# Shaping a minibinder against FliJ, swap by swap

The surface this binder covers is a long, helical face of the flagellar protein FliJ from Acetobacteraceae. Small alanines and larger hydrophobic side chains lie along it, interspersed with polar and charged groups. The binder is a 78-residue miniprotein that meets this face mainly with its first two helices.

Target sequence: MMASRTRTLQSLIRLRKTEVDEAKSTLAQALANEEAARQHLESLQASIAAEQRAASAGQTSMDDFRRWLPTGQQAVTRAAEALHSVKAVSDQARDALMQVNAALKATESILEKRVEEEKTTRSRREQAEIDDLTPHVRRNAH

Starting binder: MRFSRSERRRLARFARSDLRFILSLLSNQRRNSDDSSVDVIRPIAGIFLEAALPLMEALGDDFGPEFDRVFRLLRRLS

A model of the two together, with the target as the first chain:
């Protein structure tokens, strides 16, 4: 009965390790998407700033820049919204990994306690059996 | 028609940047993924493609290869 429960805990640990590996993979994908979205947003913002500087310096038409700018700002808005969406996924993936890892550690702790309890109980039973089989020779010395 | 050469260059640069971004998201997806990432990435790709199509038409077929790659990757997610 105790051995059966120990095997059940070992099986649960294997399952939770698989869940941790899957959560790590999901988080890695989500972080890659978040970084891509951040880089895209930053690139668009830098492009608008560079175009504004060129127009202000007389290198390009300020009237052309002003006509175009609403289109550029819409692109920035779309990129910011995409970043917000993928960041929510990476935040959720991070929380999921933390939860599954905590569950694994808790299960490992329970198994460690069960194994130690079984060792202690077996040792006490074996010592009692040895005491019953070994006469108290020194007390009965003749 | 109404865009100067500099305006066309700006529009083309932004459209290509959007397509490259979408390609990076689609390329990062694991094959046969069922996770919540697909539920987020597919609508994002749709929004960006909807914004890009009028610009691509106004600028010609300069974006054909990028658009074809996006379309192929989106089919993989369906």
């Amino acid at each position: 009965m105790m051995a059966s429960r120990t095997r059940t805990l070992q099986s649960l640990i294997r399952l939770r390790k698989t869940e941790v590996d899957e959560a790590k993979s999901t988080l890695a994908q989500a972080l890659a998407n978040e970084e891509a979205a951040r880089q895209h947003l930053e690139s668009l913002q830098a492009s608008i700033a560079a175009e504004q500087r060129a127009a202000s310096a007389g290198q390009t038409s300020m009237d052309d820049f002003r006509r175009w700018l609403p289109t550029g700002q819409q692109a920035v808005t779309r990129a910011a919204e995409a970043l917000h969406s993928v960041k929510a996924v990476s935040d959720q993936a991070r929380d999921a990994l933390m939860q599954v890892n905590a569950a694994l550690k808790a299960t490992e702790s329970i198994l460690e306690k069960r194994v130690e309890e079984e060792k202690t109980t077996r040792s006490r039973r074996e010592q009692a059996e040895i005491d019953d089989l070994t006469p108290h020779v020194r007390r009965n010395a003749h | 028609m109404r865009f100067s050469r500099s305006e066309r260059r700006r529009l083309a640069r932004f459209a290509r940047s959007d397509l490259r971004f979408i390609l990076s998201l689609l390329s990062n997806q694991r094959r046969n993924s069922d996770d919540s990432s697909v539920d987020v990435i597919r609508p994002i790709a749709g929004i960006f493609l909807e914004a890009a199509l009028p610009l691509m038409e106004a600028l010609g077929d300069d974006f054909g290869p990028e658009f074809d790659r996006v379309f192929r990757l989106l089919r993989r997610l369906s």

In the starting model, the binder's first helix ran from target D64 and W68, past H40, to N33 and Q29. Its second helix lay along target R78, A82, S85 and V89. Each variant below was built on the running best and compared with it, and every swap refers to the binder.

All structures and outcomes here are computed, so a ranking reflects predicted binding and nothing was measured.

## 1. L25Y + R30S

This variant ranked far lower than the starting design, which remained the running best. Binder L25 had rested against target N33, while binder R30 hydrogen-bonded to target S25 and, through a backbone bond, Q29. The variant could not be placed reliably on the target. A bulky tyrosine may have crowded the site, or serine may have been too short to replace arginine.

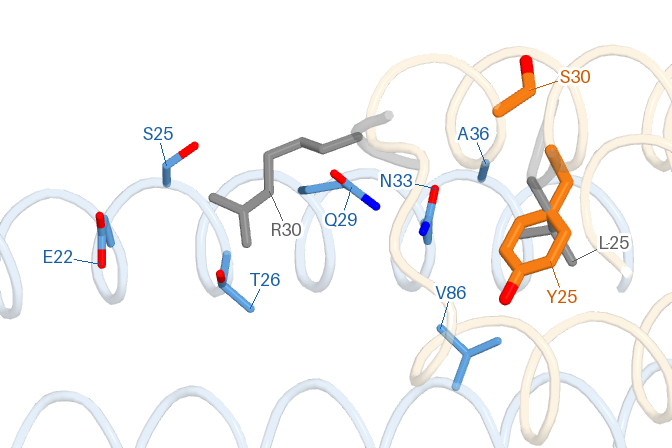
L25Y + R30S near target S25, Q29 and N33, with old side chains in gray, new ones in orange and target residues in blue. The close-ups each come from a single predicted structure, whose polar contacts are dashed; the description keeps to bonds found in a majority of the models.

## 2. E7L + R10L

The pair ranked higher and became the running best. Binder E7 had formed a salt bridge with target R67, but also sat close to the like-charged D64. Its replacement leucine lay against target D64 and W68. Binder L10 gave up the arginine's salt bridge to target E51 while still touching E51 and W68.

Removing the repulsion and setting hydrocarbon against the tryptophan's broad ring plausibly outweighed the lost salt bridges, though neither swap was tested alone.

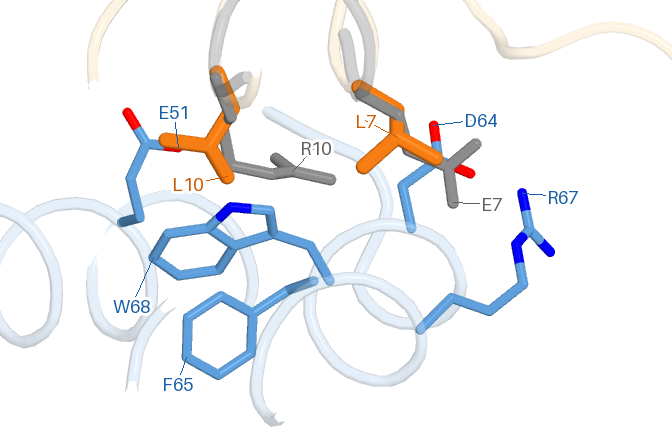
E7L + R10L beside target E51, D64, R67 and W68.

## 3. L10N + L11F

The ranking held level, and the running best stayed. Binder N10 kept the leucine's contacts with target E51 and W68 and added a hydrogen bond to E51. Binder F11 touched target T71 as well as W68. The extra contacts brought no net gain, perhaps because a polar group pays for its hydrogen bond by shedding water.

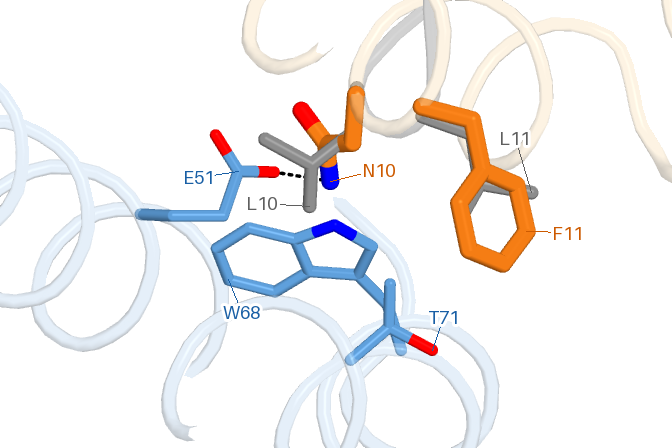
L10N + L11F with target E51, W68 and T71.

## 4. L10R + R13N + F21I

These swaps ranked far lower and were dropped. Binder R10 regained its salt bridge to target E51 but left W68, and binder N13 lost the arginine's bridge to E51. Binder F21 had spread across target A36, A37, H40 and A82, whereas isoleucine reached only A36 and H40. A flat ring can cover an alanine-rich patch more fully than a short, branched chain, but any of the three swaps could have contributed.

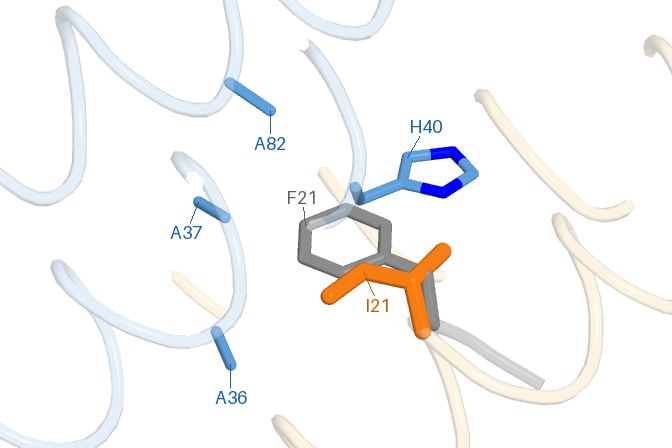
F21I against target A36, A37, H40 and A82.

## 5. L7N + F21Y

This combination ranked lower, leaving the running best in place. Binder N7 hydrogen-bonded to the backbone of target D64 but lost the leucine's contact with W68. Binder Y21 touched the same residues as phenylalanine had. Elsewhere, binder R30 lost its backbone bond to target Q29. The short asparagine may have left the tryptophan less covered, or the tyrosine's hydroxyl may have been awkward to bury.

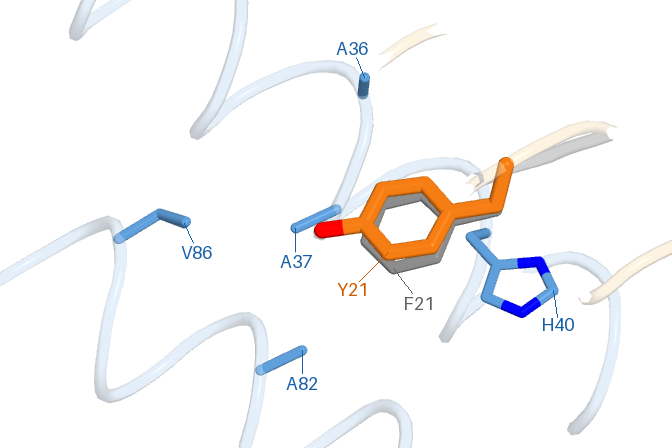
F21Y among target A36, A37, H40 and A82.

## 6. S27E + S37I

Ranking higher, this variant took over as the running best. Binder position 27 had no lasting contact with the target as either serine or glutamate. At binder position 37, a hydrogen bond to target Q29 gave way to isoleucine nestled against Q29 and A30.

That added nonpolar contact is the likelier explanation, although E27 could have acted indirectly. The gain came even as binder F14 lost touch with target G72 and A75, and binder R30 lost its backbone bond to target Q29.

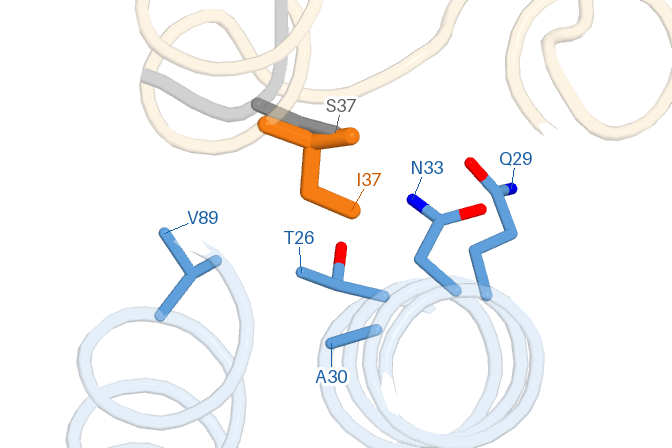
S37I next to target T26, Q29, A30 and N33.

## 7. N28A + Q29N + P43Q

Together these ranked higher, and all three were carried forward. Binder A28 surrendered the asparagine's hydrogen bond to target N33. Next door, binder Q29 had only grazed the target, but the shorter N29 hydrogen-bonded to target Q29 and N33. Binder S36 also gained a bond to target Q92, while binder S33 lost one to target Q29.

Asparagine may have placed its amide better for this polar patch. Binder position 43 made no persistent target contact before or after, though removing a proline could have steadied the second helix.

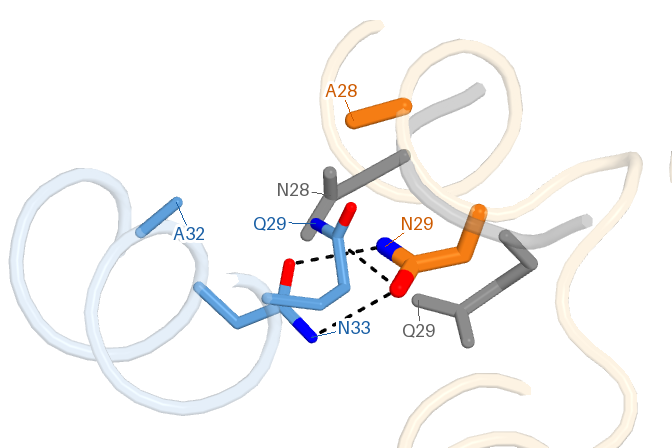
N28A + Q29N facing target Q29, A32 and N33.

## 8. S4T + S36R

The ranking hardly moved, so neither swap was kept. Binder T4 preserved the serine's hydrogen bond to target D64 and added some close contact there. Binder S36 had touched target V89 and bonded to Q92, whereas the long arginine only skimmed those residues and their neighbours. The serine's bond therefore looked dispensable, unless threonine made up for it.

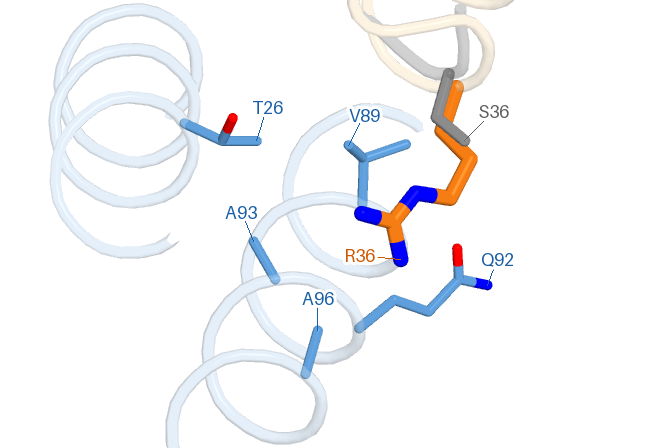
S36R near target V89, Q92, A93 and A96.

## 9. S6Y + R13N + V40F

This set ranked far lower and was discarded. Binder Y6 gained a hydrogen bond to target E51 and contacts with T60 and D64, but binder N13 again lost the salt bridge to E51. Binder F40 met target S85, V86 and V89, just as valine had.

Nearby, binder N29, D34 and S36 lost interactions with target Q29, T26 and Q92, respectively, suggesting that the larger ring pushed this end out of position. R13N had also been part of the steep fall in variant 4, which made it a suspect too.

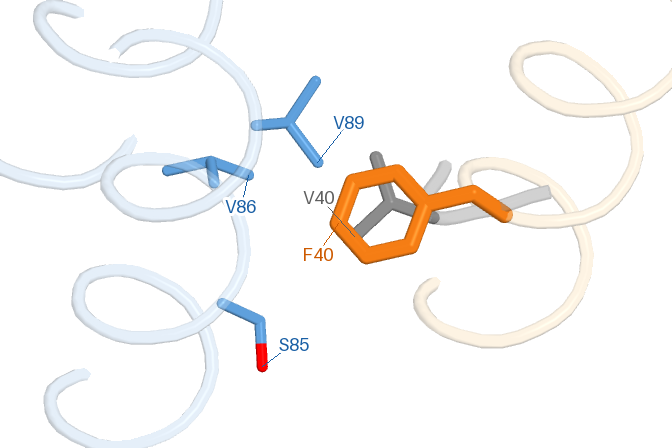
V40F against target S85, V86 and V89.

## 10. D18S + L55I

With these swaps the design ranked about the same, and the running best stood. Binder D18 had hydrogen-bonded to target H40 and formed a salt bridge with R78, while serine merely brushed H40. Binder I55 came lightly against target T71, where leucine had made no regular contact. The aspartate's bonds may have been worth little because water competes for such groups.

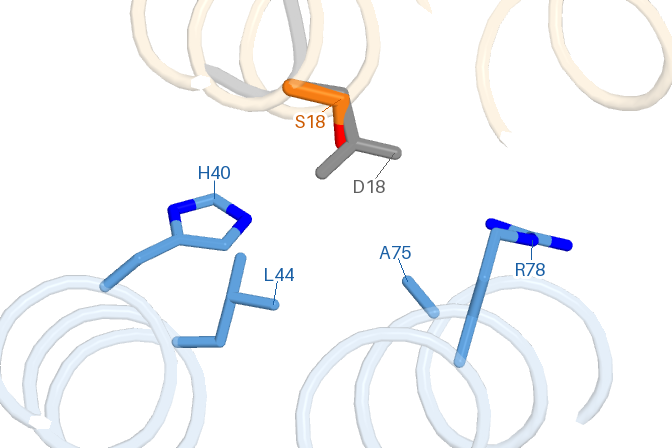
D18S with target H40, L44, A75 and R78.

## 11. S36R + I47R

Neither higher nor lower in rank, this variant was set aside. Binder R36 lay against target Q92, without the serine's hydrogen bond or V89 contact. Binder R47 kept the isoleucine's contact with target R78 and added a salt bridge to E81. Placing one positive charge beside another may have cancelled that bridge's benefit.

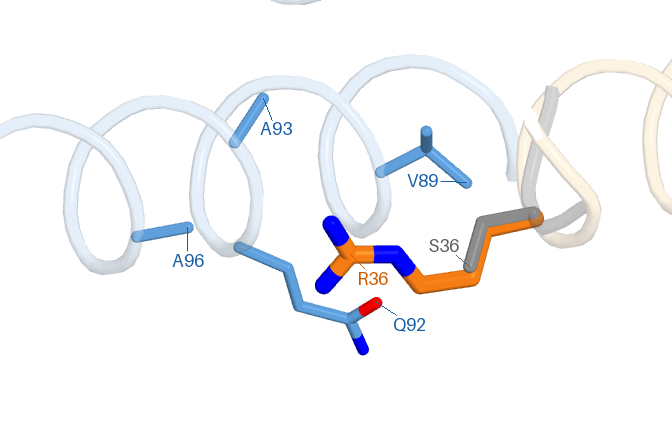
S36R alongside target V89, Q92, A93 and A96.

## 12. L7I + L10I

The result was an effective tie, and the leucines stayed. Binder I7 still touched target D64, R67 and W68, and binder I10 still touched E51 and W68. New hydrogen bonds appeared from binder R2 to target R67 and from binder S17 to target H40. This patch seemed indifferent to where the hydrophobic side chains branched.

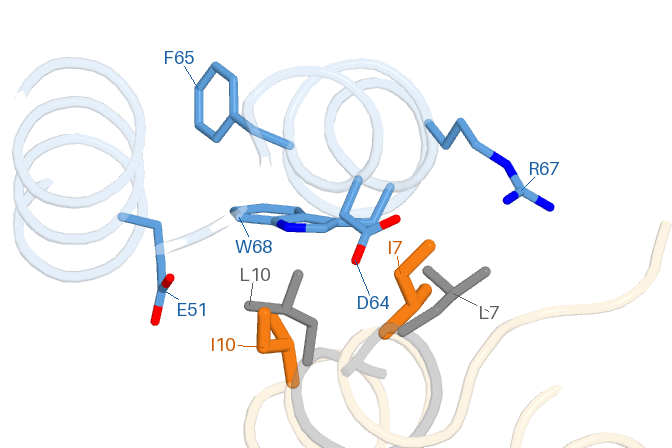
L7I + L10I around target E51, D64, R67 and W68.

## 13. L11F + S17K

This variant ranked alongside the running best without replacing it. Binder F11 met target W68 and T71, as leucine had. Binder S17 had been at the fringe of target H40 and L44, while the longer lysine lay along L44 and hydrogen-bonded to S43 and S47. The contacts do not explain why that added reach went unrewarded.

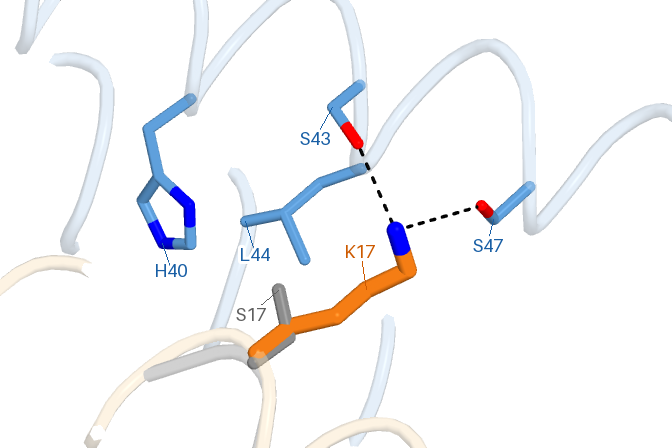
S17K near target H40, S43, L44 and S47.

## 14. F14L + D34P

The ranking was essentially unchanged, and the swaps were not adopted. Binder F14 had sat among target L44, S47, I48 and W68, whereas leucine turned to T71 and A75. In the binder's loop, P34 kept the aspartate's contact with target T26. Position 14 apparently had more than one way to bury a hydrophobic side chain.

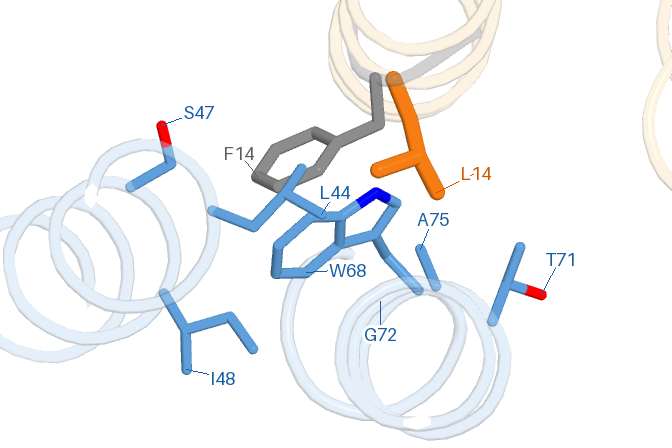
F14L amid target L44, I48, W68, T71 and A75.

## 15. F21Y + N32S + I44L

These three ranked level with the running best, which was retained. Binder Y21 covered target A36, A37 and H40, like phenylalanine, and binder L44 kept the isoleucine's contact with target A82. Binder S32 turned a glancing contact with target Q29 into a hydrogen bond. Tyrosine's acceptance here hinted that L7N had been the liability in variant 5, although the accompanying swaps and background differed.

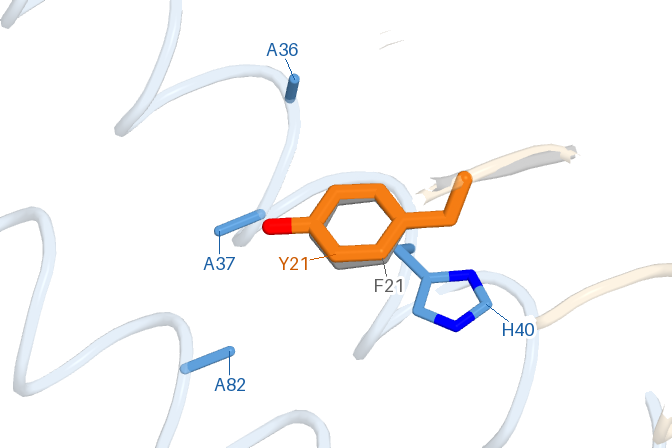
F21Y over target A36, A37, H40 and A82.

## 16. L7Q + I44L

No real shift in rank followed, so the running best carried on. Binder Q7 bonded to the backbone of target D64 and lost the leucine's contacts with R67 and W68. Binder L44 again touched target A82.

Asparagine at position 7 had also lost W68, so that loss alone cannot explain variant 5. The longer glutamine may have fitted more comfortably, or new contacts from binder F14 to target A75 and binder S17 to target H40 may have compensated.

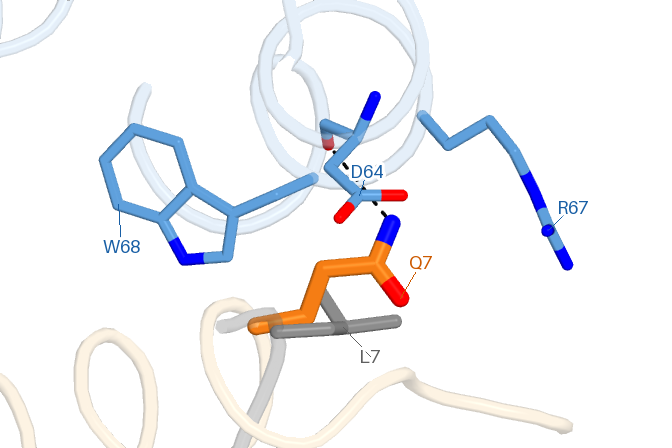
L7Q beside target D64, R67 and W68.

## 17. L25I + A28S

The pair ranked on a par with the running best and was not kept. Binder I25 leaned on target N33 as leucine had, consistent with their similar size and chemistry. Binder S28 hydrogen-bonded to target Q29, which alanine had scarcely reached. With binder N29 already bonding there, another partner may have had little to add.

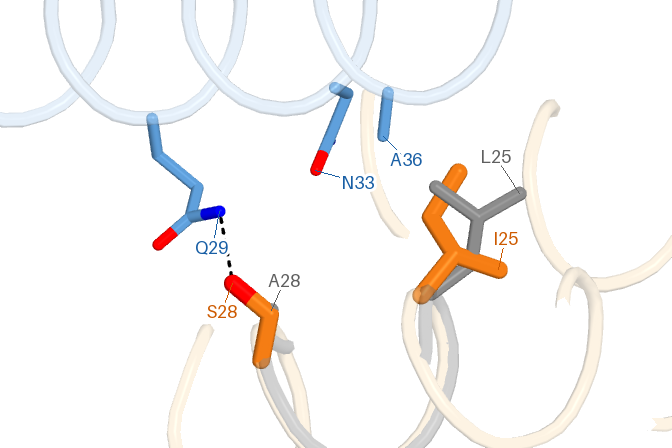
L25I + A28S facing target Q29, N33 and A36.

## 18. F21Q + N29Q

This variant ranked far lower and was rejected. Binder F21 had covered target A36, A37 and H40, and binder N29 had bonded to target Q29 and N33. With glutamine at both positions, no dependable binding arrangement emerged. Earlier designs had docked with glutamine at 29, so replacing the ring at 21 with a flexible, polar chain was the more likely cause.

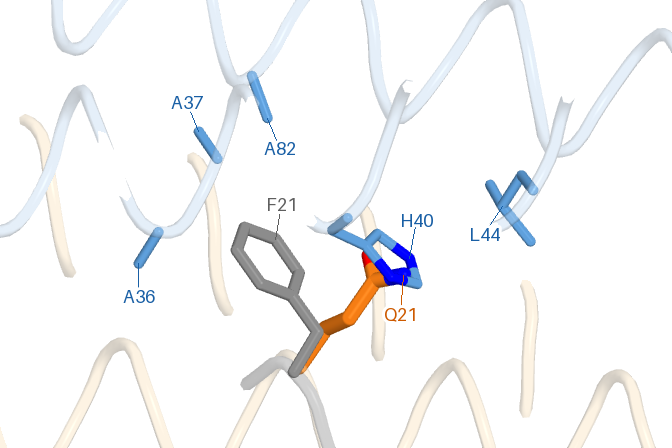
F21Q near target A36, A37 and H40, with the variant laid onto the earlier design's pose.

## The overall best

The best design was variant 7, carrying E7L + R10L + S27E + N28A + Q29N + S37I + P43Q. It ranked far higher than the start, and its interface was predicted with confidence.

Final binder: MRFSRSLRRLLARFARSDLRFILSLLEANRRNSDDSIVDVIRQIAGIFLEAALPLMEALGDDFGPEFDRVFRLLRRLS

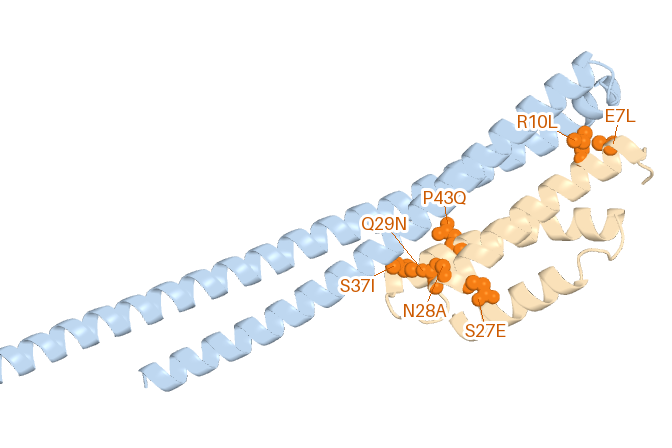
The final complex, with the target in pale blue, the binder in pale orange and side chains that differ from the start as orange spheres.

## What this target wants

Around target W68, the predictions favor uncharged binder side chains at 7 and 10, with leucine or isoleucine both suitable and some polar substitutes tolerated. Binder positions 11 and 14 accept leucine or phenylalanine. Binder R13, paired with target E51, looks worth keeping, although its removal was never tested alone.

Over target A36, A37 and H40, the predictions favor an aromatic ring at binder position 21. Near target Q29, A30 and N33, they favor leucine or isoleucine at binder position 25, asparagine at 29 and isoleucine at 37. Binder V40, I44, I47, F48 and A51 complete the interface with nonpolar contacts along the target helix from R78 to V89.

The changes to avoid, each seen only in combination, are an acid at binder position 7 beside target D64, loss of the ring at 21 or the arginine at 13, and bulky aromatics at 25 or 40. Extra hydrogen bonds and salt bridges often left predicted binding unchanged, so a new polar contact is not enough reason to keep a swap.